The target was an LtfC/p132/Gp6 beta-sandwich domain-containing protein.

Target sequence: MAINPAQKDFTVQRRADFPLTLTFKDGNGDAINLTGYTVAAEVYDESRSTSYGSFAVTYTNRTGGVIDIKLTDTQTAAFTPNELKYDVLLTEPSGDKFYYLEGTLYISEGYTT

Starting minibinder sequence: GEEEIEKRIEELYKKFPVLEVQYEGEDENGEERTMFQYIARFPEEGVVVDLSKPFFTEENKPSQKEIDEAFKEFLREYLREKANQ

Co-folded model of the target and the binder:
Amino acid sequence: MAINPAQKDFTVQRRADFPLTLTFKDGNGDAINLTGYTVAAEVYDESRSTSYGSFAVTYTNRTGGVIDIKLTDTQTAAFTPNELKYDVLLTEPSGDKFYYLEGTLYISEGYTT
Amino acid sequence: GEEEIEKRIEELYKKFPVLEVQYEGEDENGEERTMFQYIARFPEEGVVVDLSKPFFTEENKPSQKEIDEAFKEFLREYLREKANQ
Repeated sequence: MAINPAQKDFTVQRRADFPLTLTFKDGNGDAINLTGYTVAAEVYDESRSTSYGSFAVTYTNRTGGVIDIKLTDTQTAAFTPNELKYDVLLTEPSGDKFYYLEGTLYISEGYTT
Repeated sequence: GEEEIEKRIEELYKKFPVLEVQYEGEDENGEERTMFQYIARFPEEGVVVDLSKPFFTEENKPSQKEIDEAFKEFLREYLREKANQ
């Protein structure tokens, strides 16, 4: 078994919305109250020289540990490279920062728009 | 020993939340489905673990107990390997 950071890759259709729902639970399976926490997620090129924008963040049920993040169809329309990178950063009330997700976005043209 | 490993697992797992990621994807038959991924971060060990295989849908997503057991089994194997180095 390899001990590596988890990475999660997605296929993103250009010119379509790309939503993710993030639910945070503790080790007992209880929801984590996210009051005082913030989530940020950004899309960038492989060399980390160009930002392609940030996910829109909605604290859908903050006390219940649920956040929705989204790349809009307007944002994905601008994803000219075929592959981009992303990460998701959680900042705790203490100021401590943890990256929870990272990976590659494979940009697809799609046939249906 | 094994008792020390089990104690360490409970310490590590108790401290760190599990993240459920919900997304839209295609199953093995090409049908668009709501999919789920489960991530746990263990900062003291510097490890992030996800349950990536097989992919999960609403119909087959694991229970909380199954999620917990899967992450604890990962930790057990990890700690055993570390102890043998």

None of these binders was made or tested; all structures and outcomes were computed.

The first trial introduced R41W in the binder's second strand, and the variant was expected to bind far better than the starting design. Arginine had rested against target F98 and Y100, whereas tryptophan lay against Y99 and Y100. The binder shifted, bringing its V21 from target L101 to F10 and letting its Q37 hydrogen-bond to target K8. A broad, largely nonpolar ring probably suited this aromatic patch better than a flexible, charged chain. This variant became the running best.

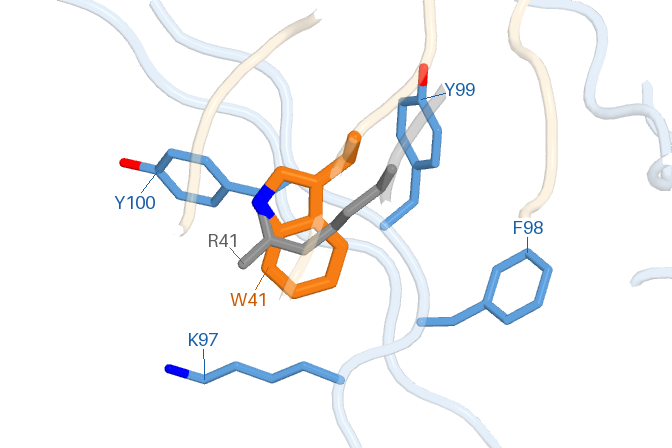
R41W beside target F98, Y99 and Y100, with the old side chain in gray, the new one in orange and target residues in blue. The close-ups each come from a single predicted structure, whose polar contacts are dashed; a bond that most other predictions lack is treated as absent in the text.

With W41H, predicted binding dropped sharply. Histidine kept target Y100 and reached I3 but left Y99, and the binder moved again, pulling its V21 off target F10. An aromatic ring alone was apparently insufficient without tryptophan's larger nonpolar surface. W41 stayed.

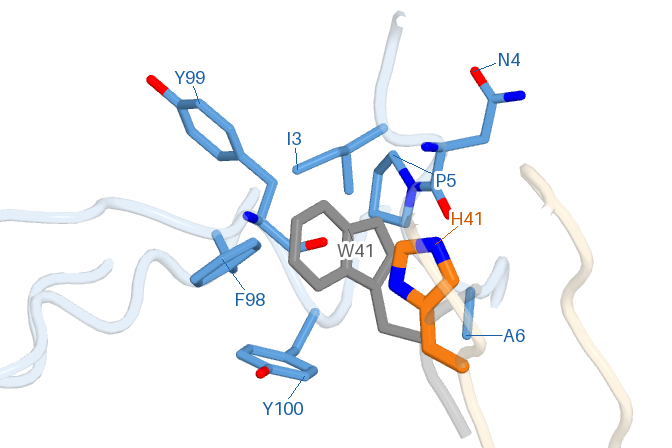
W41H among target I3, F98, Y99 and Y100.

For F16A, in a binder loop, the prediction was improved binding. Phenylalanine had only grazed target D26 and G27, while alanine formed a backbone hydrogen bond with G27. In the shifted complex, binder Y13 met target G27 and binder Y23 met target L20, although some other contacts lapsed. Removing a bulky, little-used ring may have let the loop settle. The mutation was carried forward.

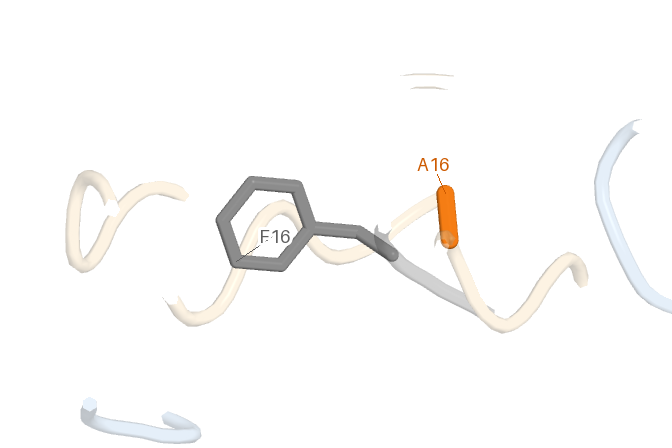
F16A, with no target residue near enough to be drawn.

Given Q64I in the second helix, the variant was expected to bind about as well as the running best. Glutamine had merely brushed target K25, and isoleucine found no lasting partner, so there seemed little to gain or lose. Q64 was retained.

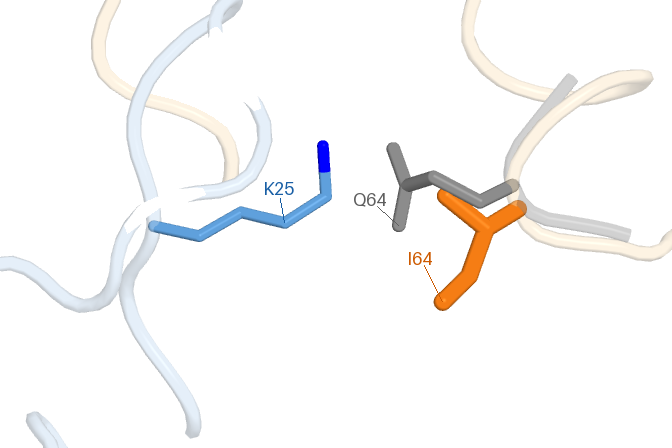
Q64I near target K25.

When Y13E in the first helix was paired with V21E in the first strand, predicted binding fell steeply. Tyrosine had leaned on target G27, and valine on target F10 and L22. The variant could not be placed reliably, leaving its contacts unknown. A charge beside those hydrophobic residues was a plausible cost, but the trial did not separate the mutations. Neither was kept.

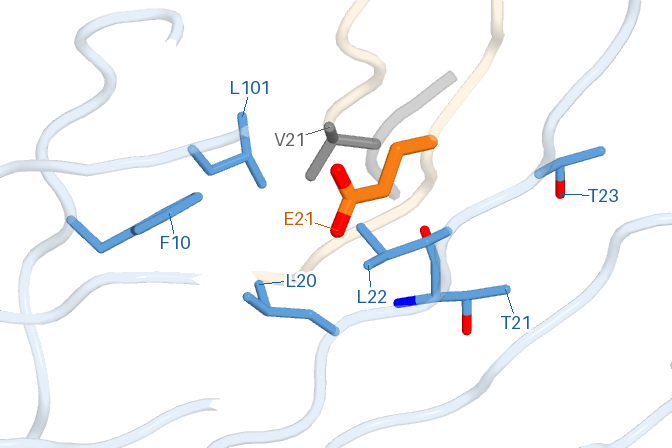
V21E laid onto the earlier design's pose, near target F10, L20, L22 and L101.

Modelling Y13K together with V48Y, in the third strand, gave greatly impaired binding. Lysine hydrogen-bonded to the backbone of target G27. Where valine had touched target A6, tyrosine also reached Y100, L101 and E102. However, the binder shifted and its L19 lost target L22 and T23, so the added contacts may have come at the expense of more valuable ones. Both mutations were discarded.

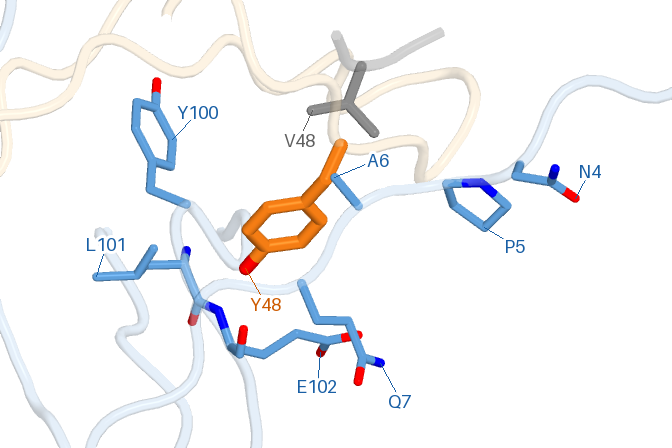
V48Y beside target A6, Y100, L101 and E102.

Given Y13L and V48L, the variant was expected to fall far short of the running best. Binder L13 scarcely reached target G27, losing the backbone hydrogen bond, while binder L48 added a backbone bond to target A6 and contact with L101. Binder L19, I39 and W41 lost target T23, A6 and I3, respectively. Extra bulk at position 48 might again have disturbed nearby packing, though position 13 had also changed both times. The running best stood.

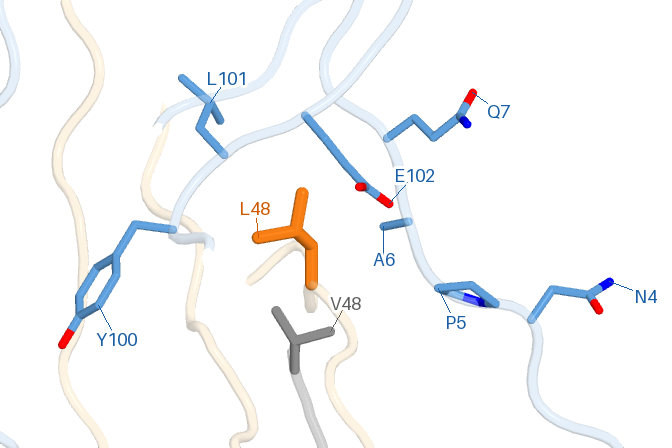
V48L near target P5, A6 and L101.

With P17I in the first strand and F55D in a loop, predicted binding rose. Proline had only skimmed target K25, I32 and Y100, but isoleucine nestled against I32 and Y100. Aspartate replaced a phenylalanine that had no consistent target partner, and formed a salt bridge with target K8. Better hydrophobic packing, the charge pair or both could have helped. Both mutations joined the running best.

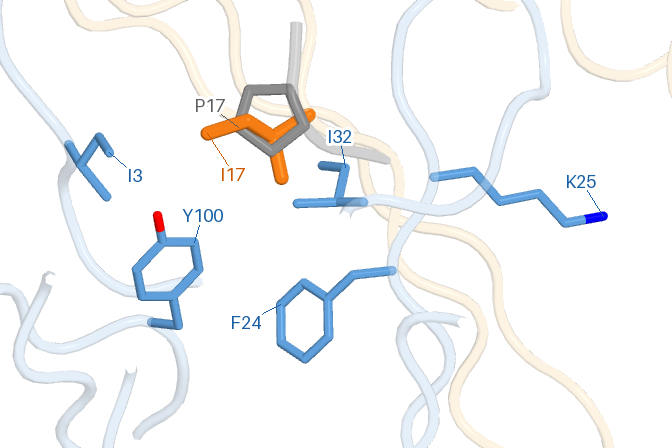
P17I among target F24, K25, I32 and Y100.

The computed result for P43E in a loop, with D68N in the second helix, was weaker binding. Glutamate preserved proline's contacts with target M1 and I3 but lost the backbone bond to A2 and sat near the like charge of target E92. Binder G46 also lost its bond to target N4, while the new asparagine hardly reached target G27. Repulsion and a looser hold on the target's N-terminus were possible causes. The pair was dropped.

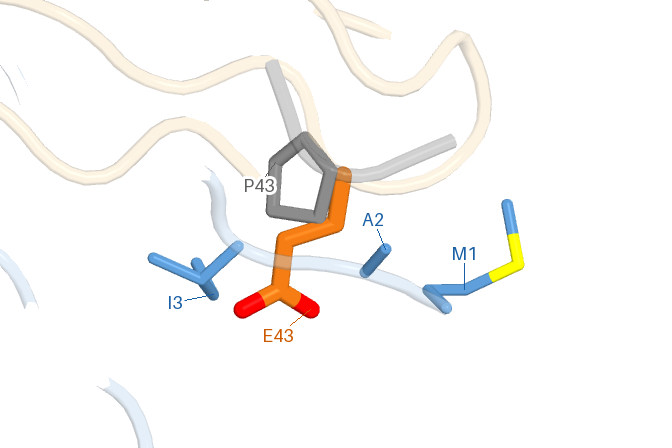
P43E beside target M1, A2 and I3.

Given L19H and V21L, both in the first strand, the variant was expected to bind far less well than the running best. Binder L19 had fitted against target L22, T23, F24 and L101; histidine kept L22 and F24 and traded the others for Y100. The new leucine at 21 touched target L20 as well as L22, but binder W41 and P43 lost hydrogen bonds to the target's N-terminal segment. Polarity at 19 or crowding at 21 could have spoiled the hydrophobic fit. Neither mutation was adopted.

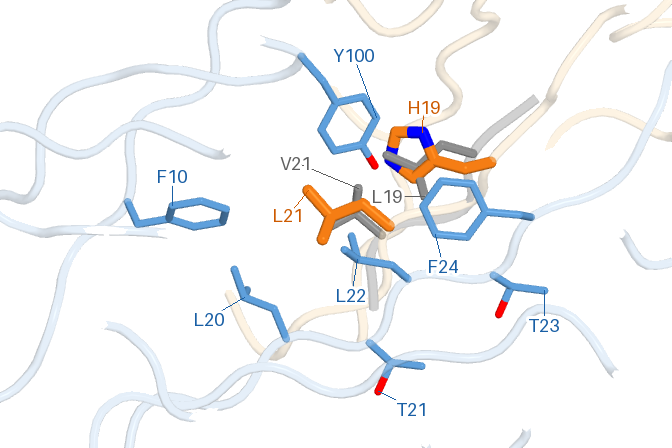
L19H and V21L facing target F10, L20, L22, F24 and Y100.

With Y23M in the first strand and E44R in a loop, predicted binding dropped substantially. Methionine touched the same target residues as tyrosine, K8, F10 and L20, though perhaps less snugly than a flat ring. Arginine gave up glutamate's contact with target M1, and neighbouring binder P43 lost its backbone bond to target A2. Either site could have been responsible, and both were left as before.

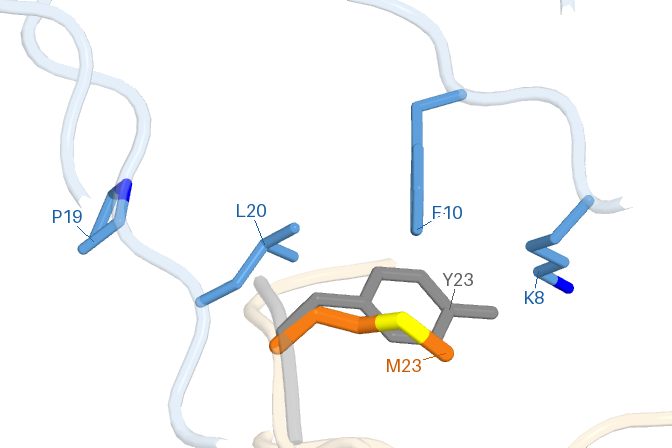
Y23M beside target K8, F10 and L20.

For V18I in the first strand and G46D in the third, the prediction was essentially unaltered binding. Position 18 bonded to target K25 through the backbone, which isoleucine did just as valine had. Position 46 exchanged a hydrogen bond with target N4 for one with the backbone of A2, apparently an even trade. The running best did not change.

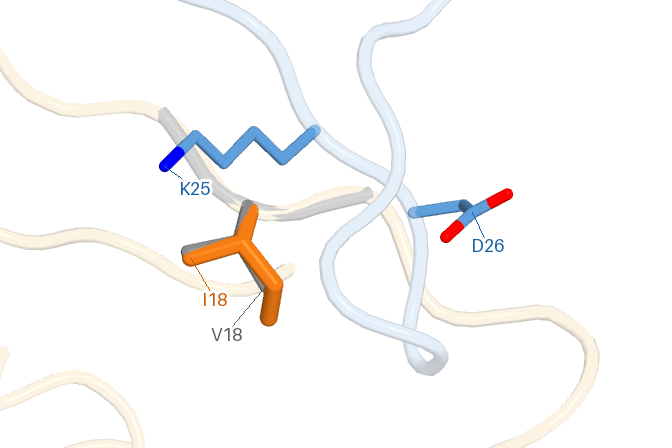
V18I near target K25 and D26.

Given A16H, the variant was expected to fall short of the running best. Alanine by then made only glancing contact with target K25, D26 and G27. Histidine pressed against G27 and formed a backbone bond with it, but binder Y13 lost its own contact there. Together with F16A, this suggested that the loop preferred a small residue to a ring. A16 stayed.

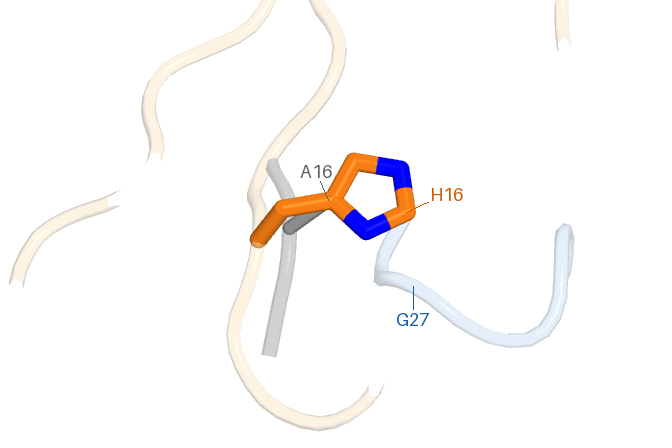
A16H next to target G27.

With Y13A, predicted binding stayed roughly level. Alanine still touched target G27 and added a backbone bond to it, while contacts elsewhere were both gained and lost. The tyrosine ring thus seemed dispensable. That cast suspicion on the partners of the earlier Y13 mutations, at positions 21 and 48, although those trials used different substitutions and an earlier design. Y13A was not carried forward.

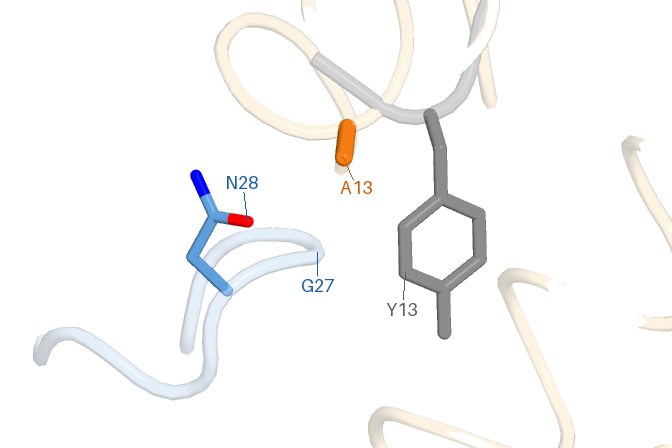
Y13A beside target G27 and N28.

Modelling L19K gave severely impaired binding. Leucine had occupied the patch formed by target L22, T23, F24 and L101, and with lysine no dependable arrangement of the complex emerged. Burying a charge means stripping away its water, a cost this mostly hydrophobic patch probably could not repay. L19 was kept.

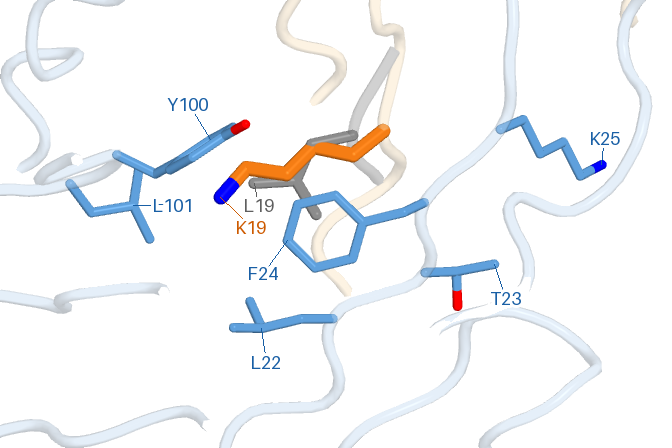
L19K laid onto the earlier design's pose, among target L22, T23, F24 and L101.

Given I17Y and Y23N, the variant was expected to trail the running best by a wide margin. Tyrosine at 17 kept target I32 but swapped Y100 for I3. Asparagine at 23 kept target F10 and L20 but left K8, which gained a salt bridge with binder D50. As with Y23M, losing the ring at 23 may have mattered, but a second mutation again prevented a firm assignment. Both were set aside.

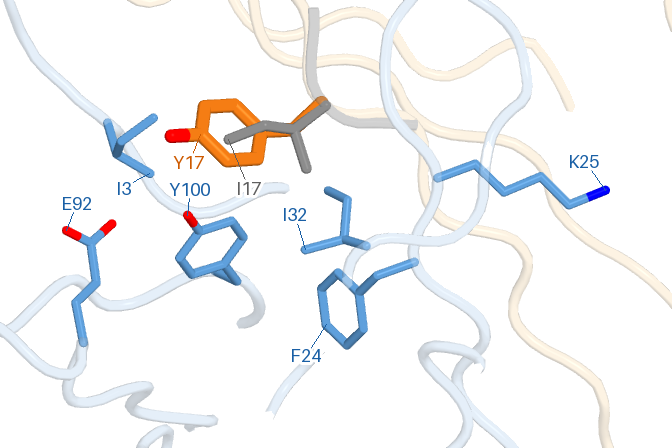
I17Y among target I3, F24, I32 and Y100.

With L19P, predicted binding fell greatly. Proline touched target F24 and Y100 but lost L22, T23 and L101, and binder W41, P43 and G46 lost their hydrogen bonds to the target's N-terminal segment. Proline has a short reach and no backbone NH, so it probably both underfilled the patch and distorted the strand. The mutation was discarded.

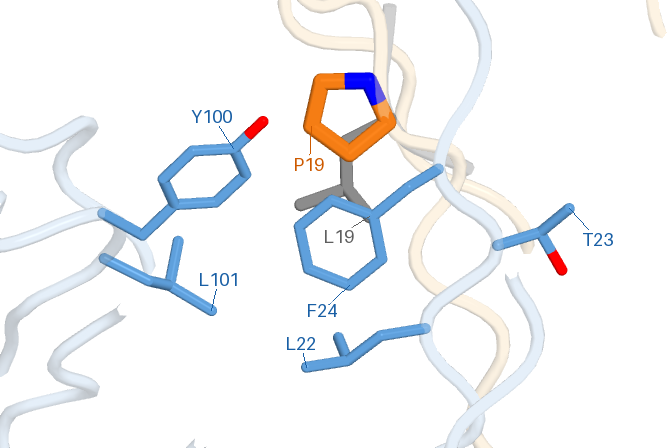
L19P facing target L22, F24, Y100 and L101.

The best design overall carried F16A, P17I, R41W and F55D. It had a confidently modelled interface and was predicted to bind far better than the start.

Final sequence: GEEEIEKRIEELYKKAIVLEVQYEGEDENGEERTMFQYIAWFPEEGVVVDLSKPDFTEENKPSQKEIDEAFKEFLREYLREKANQ

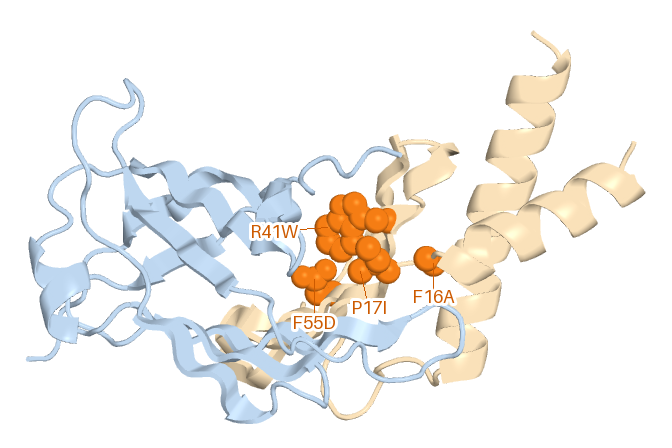
The final complex, with the target in pale blue, the binder in pale orange and side chains that differ from the start as orange spheres.

The predictions favored a binder whose first strand paired with the target's, joining the backbones of binder V18, E20 and Q22 to target K25, T23 and T21. The clearest side-chain preferences were leucine at binder position 19, against target L22, F24 and L101; tryptophan at 41, against target I3 and Y100; and a small residue at 16. Paired mutations gave less certain support for isoleucine at 17, valines at 21 and 48, tyrosine at 23, an aspartate at 55 facing target K8, and binder P43 and E44 along the target's N-terminus. Binder positions 13, 18, 46 and 64 each tolerated a substitution.

The predictions argued against lysine or proline at 19, histidine or arginine at 41 and rings at 16. More tentatively, they disfavored charge at 21, bulk at 48 and an acidic residue at 43, near target E92.